Mutating a nanobody against an Xcc1710-like protein

The target is an Xcc1710-like domain-containing protein from Piscirickettsia: MQFSRDIIEQKFFIRSFENNTFKINDQSYETSLLVSHDSLTPWQKTQLSELTEEDFKTLSALEVEVILLGTGAKQHFLPFHQQKILLMKGIGIEAMSTHAACKTYNILVAEGRKVAALLLMQ

The starting nanobody, numbered sequentially along its chain, is: QVQLQESGGGLVQPGGSLRLSCAASGFTVSDDAISWVRQAPGEGREWVSSIYPGSSLTYYADSVKGRFTIARDNVKNTLYLLMDSLKSDDTAVYYCARYDYDEIRLGSWGQGTQVTVSS

Folding the sequences together gives this model.
Amino acid sequence: MQFSRDIIEQKFFIRSFENNTFKINDQSYETSLLVSHDSLTPWQKTQLSELTEEDFKTLSALEVEVILLGTGAKQHFLPFHQQKILLMKGIGIEAMSTHAACKTYNILVAEGRKVAALLLMQ
Amino acid sequence: QVQLQESGGGLVQPGGSLRLSCAASGFTVSDDAISWVRQAPGEGREWVSSIYPGSSLTYYADSVKGRFTIARDNVKNTLYLLMDSLKSDDTAVYYCARYDYDEIRLGSWGQGTQVTVSS
């Protein structure tokens, strides 16, 4: 019984992001993703400009200290008014290229920090 | 070829300041997570501080919070550790190390620079 739980509870790490494909724990995903150490969810939007106040409310419900926002091939800045709901809940948000977000996510998870990454395929 | 070269160590008195430099080649310091790690005589390696790709996100060990600052200069491709209010317990060899994305741990290390805090 415990052996199956141990395998299932393996943390999510992003092994690569190449050719619009994430490789996470030997599985491939071709969509935008919201990922944490124990949760991996397809994200329906691909562009930073598509994110709405409702999306940030959803993110604000996460029990994390920081959200990494991968904005595609190049870093795009996130205006402060979009960050406000997260900051009011004590959740940091850092925008960066999606590739940089993958790298940073893995390291923060390995360090035992509470992090989520919203990885856009913009 | 990835290379890291630390410099700026030396002998300082308690309460003094130093700036360590880590010159990087073979990669861009803004594209990778890079850490300062120190090792005192007869002890294991102790993580000091990290800076992460694509942002100003930084973390510090409790033993150095408020006294040390990690920074990078993307034009010079150099990582810094600014050390203030130095204590004898800060005496160590200081290494910069680049995170190995494939192994998800620190993988490429410099040769280190000695910091000695002594009256």

All structures and binding changes here are computed predictions, not measurements.

Is it true that Y52W+Y101H binds more poorly than the starting nanobody, our first parent?

Result: Yes, predicted binding is far weaker. The parent's Y52, in CDR2, lies against target T104, I107 and L108 and hydrogen-bonds to E111. Its Y101, in CDR3, bonds to the backbone of target I14. Both hydroxyls disappear, but the mutant cannot be placed reliably, and either mutation could be responsible.

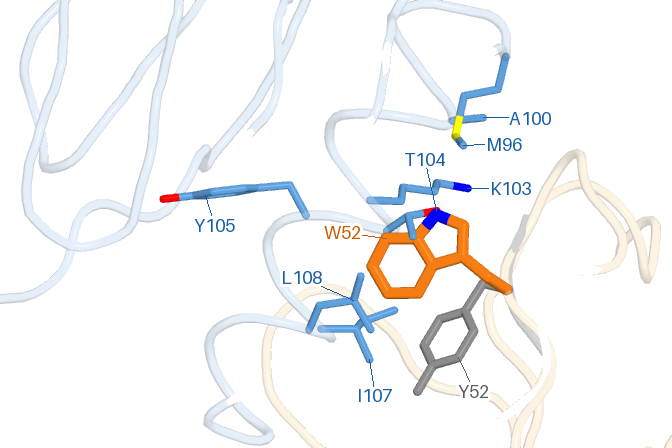
Y52W overlaid on the parent's pose, with the old side chain gray, the new one orange, and target residues including T104, I107 and L108 blue. Here and below, any dashes link polar atoms that lie close in one sampled model; the text goes by what most predictions agree on, which may be fewer bonds.

Would S50F be expected to raise or lower binding relative to the parent?

Result: Lower it, most likely by a lot. The binder's small S50 only grazes target E111. No dependable pose emerges with phenylalanine, whose bulky, nonpolar ring may crowd that charged side chain.

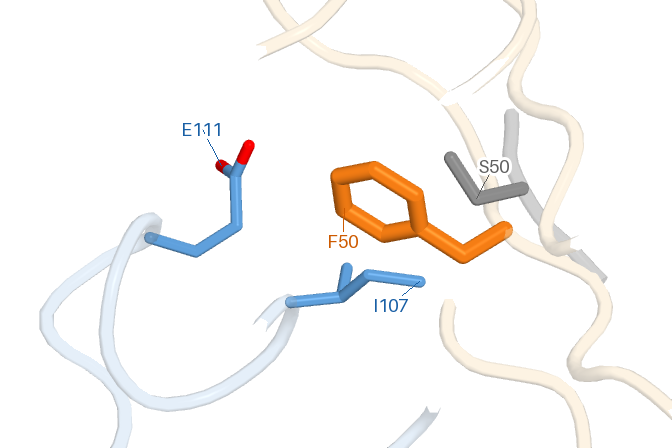
S50F beside target I107 and E111.

Which direction does predicted affinity move with Y59L+Y101F?

Result: Sharply downward. The parent's Y59 hydrogen-bonds to target E65 and rests on L108 and R113. Leucine cannot make that bond, nor can phenylalanine make the one to target I14. Either loss could matter, though the mutant's placement is uncertain.

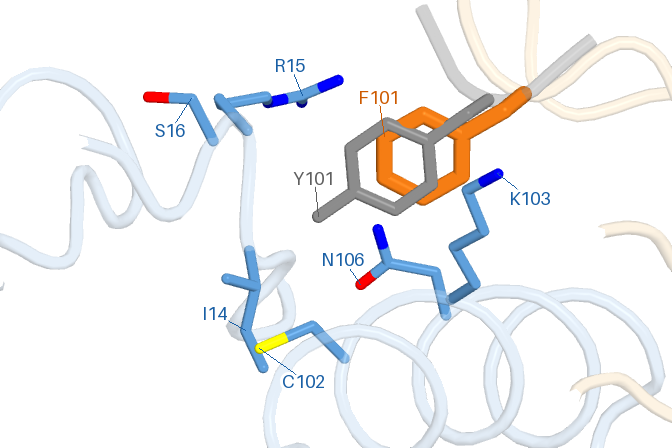
Y101F near target I14, K103 and N106.

What is the verdict on Y52F+G54D+Y99F+Y101R?

Result: Highly detrimental, the prediction says. Binder positions 52 and 99, both against target I107, lose their hydroxyls. Aspartate adds bulk and charge near target A95 and M96, and arginine brings a like charge toward target K103. Without a trustworthy pose, these remain suspects only.

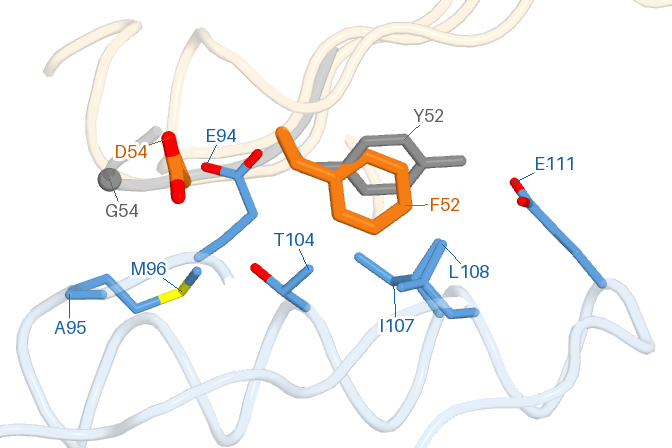
Y52F+G54D overlaid on the parent's pose, near target A95, M96, I107 and E111.

Might Y101S be expected to bind more poorly?

Result: No, it is predicted to bind better. Serine gives up the bond to target I14 but still touches K103. The nanobody shifts, and its S55 and S56 gain hydrogen bonds to target E94, at the cost of some packing by binder S55 and Y59. A smaller residue in CDR3 may let CDR2 settle more favorably. This mutant becomes the parent.

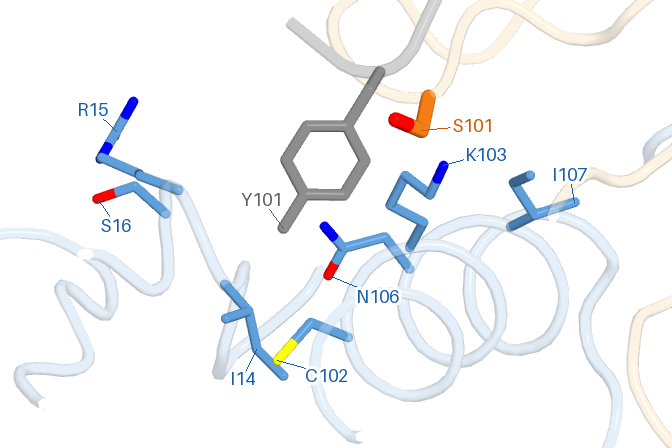
Y101S with target I14, K103 and I107.

Does D31T+D32I+S56G+L106H leave binding intact?

Result: No, it severely impairs modelled binding. The parent's D32 forms a salt bridge with target K103, and its S56 hydrogen-bonds to target E94. Isoleucine has no charge and glycine no hydroxyl. Binder D31 and L106 make only glancing contacts, but no mutation is isolated and the pose is unresolved.

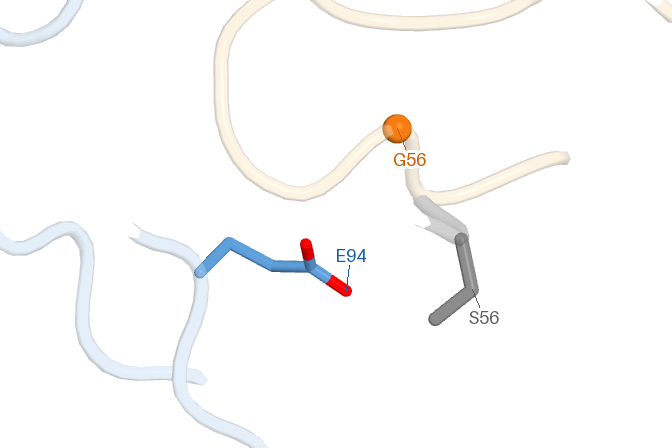
S56G overlaid on the parent's pose, beside target E94.

Would a colleague be right to expect poorer binding from S30N+I104L?

Result: No, predicted binding is stronger. Binder position 30 has no lasting contact before or after. At 104, leucine keeps target F13 and N106 and trades I107 for A110. The pose moves: binder Y52 gains packing on target E111, S55 swaps its bonds to target E94 for contact with M96, and binder P53 eases off target A100. Leucine's shape is the likelier cause, but it is not tested alone. Both mutations carry forward.

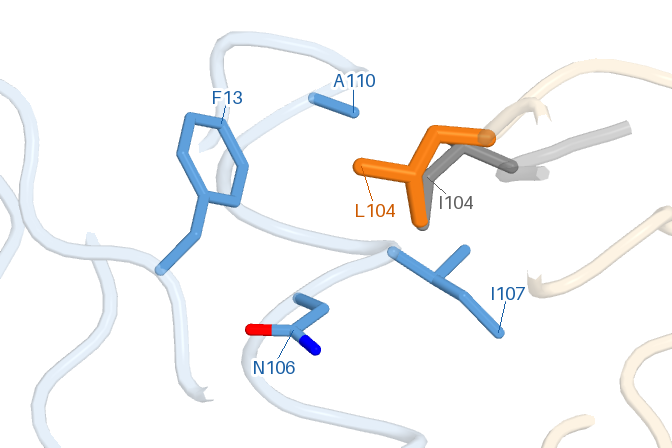
I104L among target F13, N106, I107 and A110.

Should N30G+S101Y raise or lower binding relative to this new parent?

Result: Lower it, according to the prediction. Binder position 30 remains unengaged, while the restored tyrosine presses on target K103 and I107, where serine only brushed K103. Extra contact need not help. This fits the earlier preference for serine, although glycine could contribute.

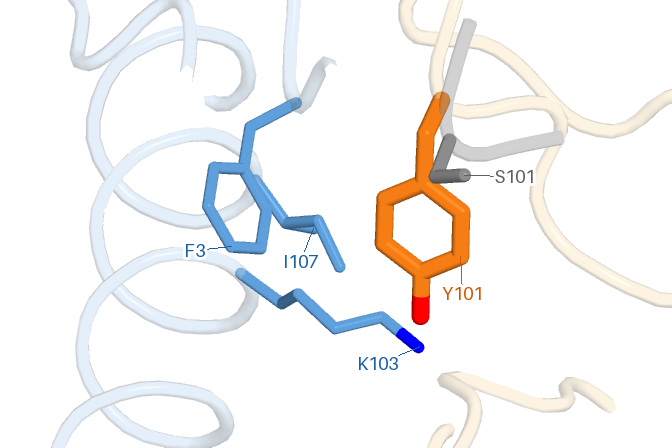
S101Y near target F3, K103 and I107.

Which way does computed affinity go with S50K+L57H+Y59K+S101D?

Result: Steeply downward. The parent's L57 sits against target E94 and its Y59 against target R113, while its S50 and S101 make little or no contact. Lysine at 59 might repel that arginine, but there is no convincing pose to check.

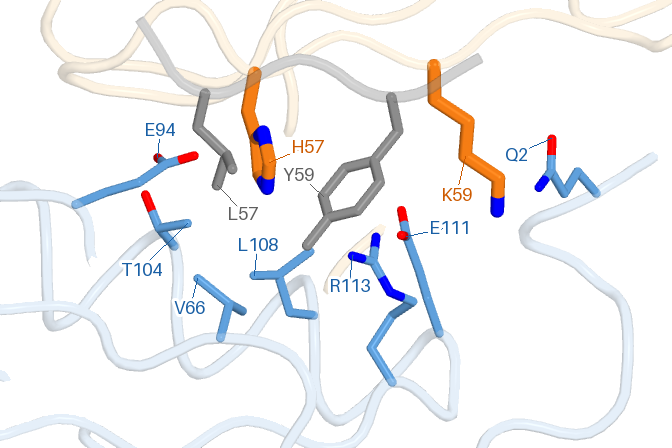
L57H+Y59K with target E94, L108 and R113.

And the verdict on Y52L+P53F+S55G+L104Y?

Result: Strongly detrimental to predicted binding. The binder loses the hydroxyl that bonds to target E111 and the side chain touching M96, while large rings replace its P53 and L104 beside the target helix. Lost contacts and crowding are both plausible, as the mutant finds no clear placement.

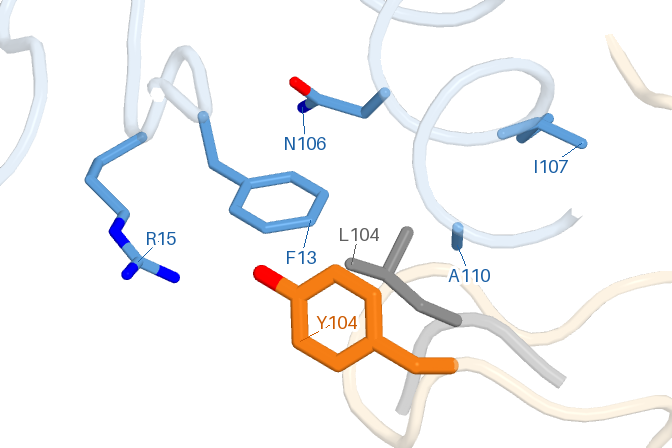
L104Y overlaid on the parent's pose, near target F13, N106 and A110.

Might Y52A alone bind more poorly?

Result: Yes, far poorer binding is expected. The parent's tyrosine spans target T104, I107, L108 and E111. Alanine's methyl group can neither cover that surface nor hydrogen-bond to E111, which probably explains why no reliable complex is predicted.

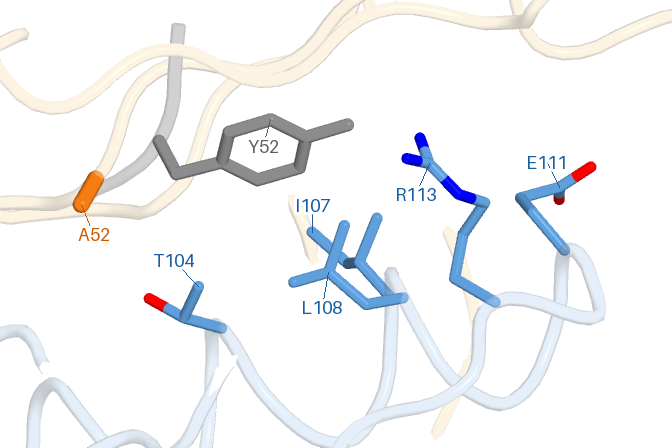
Y52A facing target T104, I107, L108 and E111.

Does binding survive D31S+P53T+Y99F+L104I intact?

Result: No, it is predicted to suffer badly. The parent's D31 makes a backbone hydrogen bond with target K103, its P53 skims the same helix, and its Y99 and L104 meet target I107 and F13, respectively. Losing proline might loosen CDR2, but the pose is uncertain and the contacts point to no single cause.

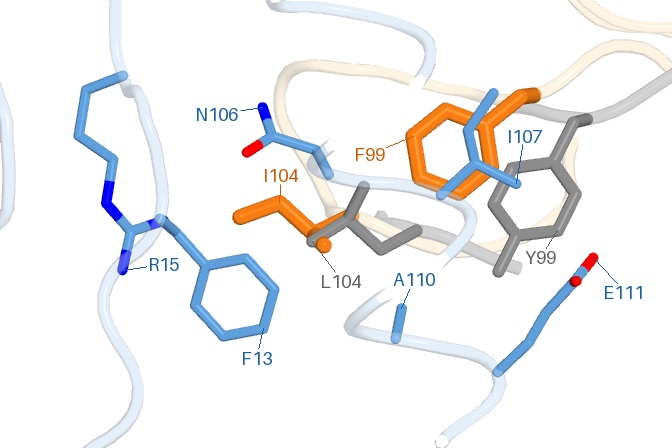
Y99F+L104I near target F13, I107 and A110.

Is it true that S56N+T58K+Y99V+D102E binds more poorly than the parent?

Result: No, it is modelled to bind more strongly. Valine keeps the hydrophobic contact with target I107 without a ring. Binder N56 still just brushes target E94, binder K58 makes no steady contact, and E102 now grazes target F13. Elsewhere, framework W47 gains target M1 and binder L104 gains target I107. The smaller valine may allow closer seating, but the credit belongs to the whole set, which joins the parent.

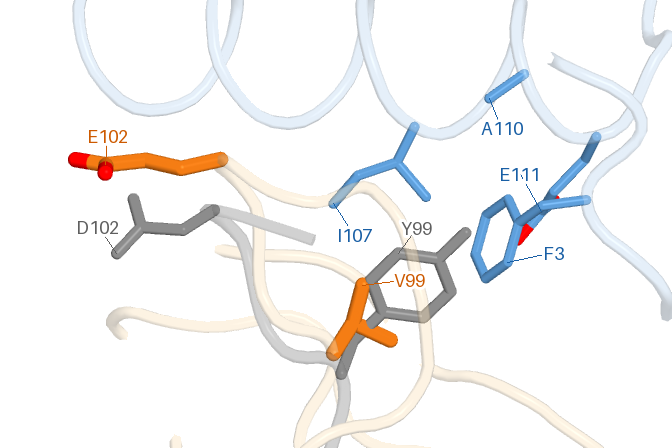
Y99V+D102E with target F3, I107, A110 and E111.

Would Y52L be expected to raise or lower binding?

Result: Lower it greatly, the prediction suggests. Leucine is hydrophobic, yet it lacks tyrosine's flat ring and the hydroxyl that reaches target E111. The mutant has no settled pose, so a greasy side chain alone seems insufficient.

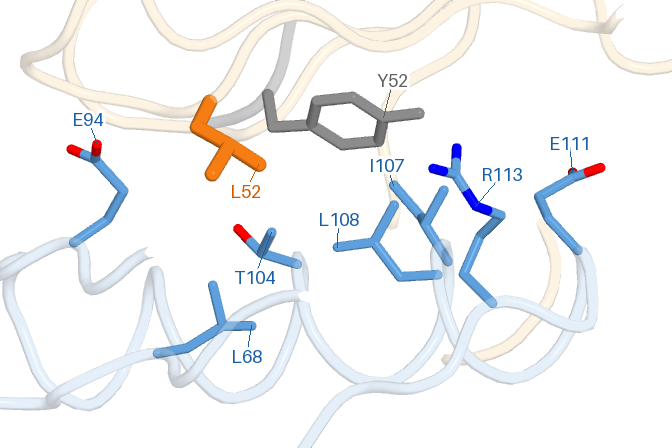
Y52L beside target T104, I107, L108 and E111.

Where does predicted affinity move with S101Q+L104F?

Result: Far downward. Phenylalanine touches target F13, N106, I107 and A110, just as leucine does. Glutamine leans on target K103, while binder P53 loses its contact there. These modest differences do not explain so large a drop, though added bulk at either position may spoil the fit.

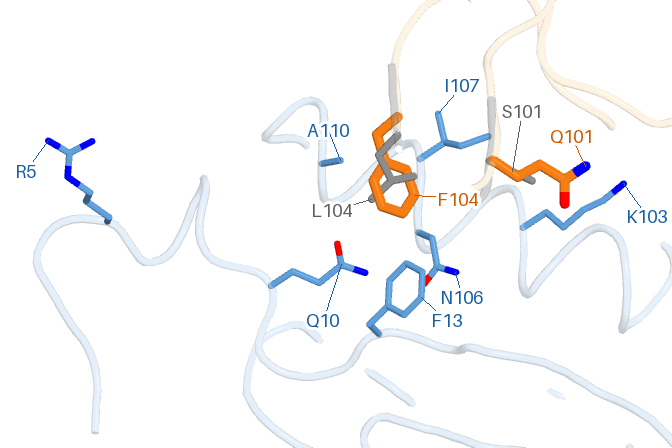
S101Q+L104F among target F13, K103, N106 and I107.

What is the verdict on Y52F?

Result: Very detrimental to computed binding. The ring still meets target T104, I107 and L108, and now M1, but loses both its packing and its hydrogen bond with E111. The pose shifts, and binder P53 and S55 lose target K103 and M96, respectively. Since only a hydroxyl is removed, its bond probably helps hold CDR2 in place.

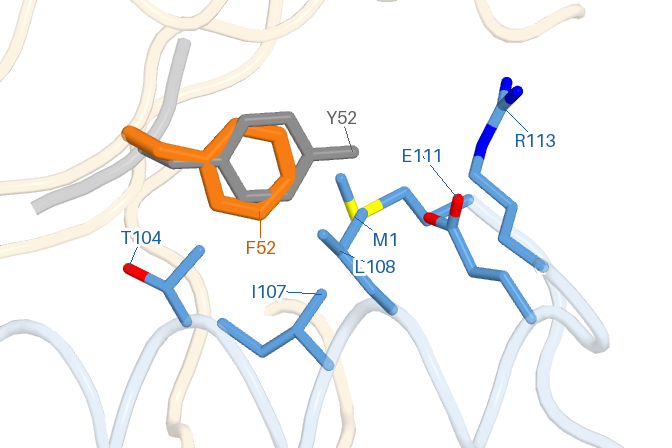
Y52F with target M1, T104, I107, L108 and E111.

The best design carries S30N+S56N+T58K+Y99V+Y101S+D102E+I104L. It has a confidently modelled interface and is predicted to bind far better than the starting nanobody.

Its sequence is: QVQLQESGGGLVQPGGSLRLSCAASGFTVNDDAISWVRQAPGEGREWVSSIYPGSNLKYYADSVKGRFTIARDNVKNTLYLLMDSLKSDDTAVYYCARVDSEELRLGSWGQGTQVTVSS

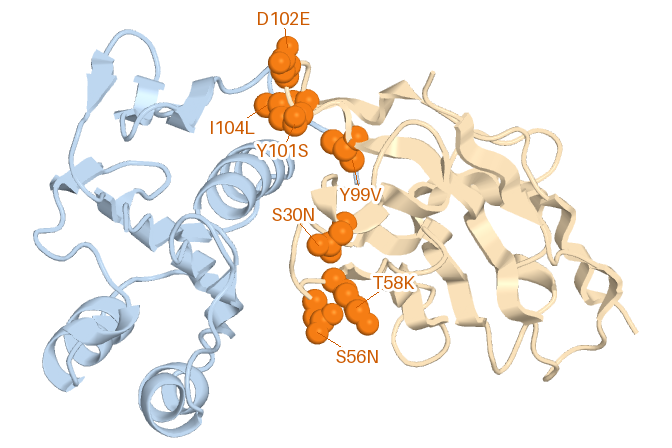
The final complex, with the target pale blue, the binder pale orange and the side chains that differ from the start as orange spheres.

The predictions favor a binder that covers the target's helical surface from A100 to E111, with nonpolar contacts around I107 and polar partners on either side. The clearest requirement is tyrosine at binder position 52, its ring on the helix and its hydroxyl on target E111. Alanine, leucine and even phenylalanine each fare far worse.

In CDR3, they favor modest side chains: serine over tyrosine at 101 and, on evidence from combined mutations, valine at 99 against target I107 and leucine at 104 between target F13 and the helix. The best design also keeps an acidic D32 paired with target K103, P53 against target A100 and K103, L57 on target E94 and L108, and Y59 bonded to target E65, though none of these is tested alone. Avoid a bulky ring at binder position 50, be wary of enlarging 101 or 104, and keep the hydroxyl on Y52.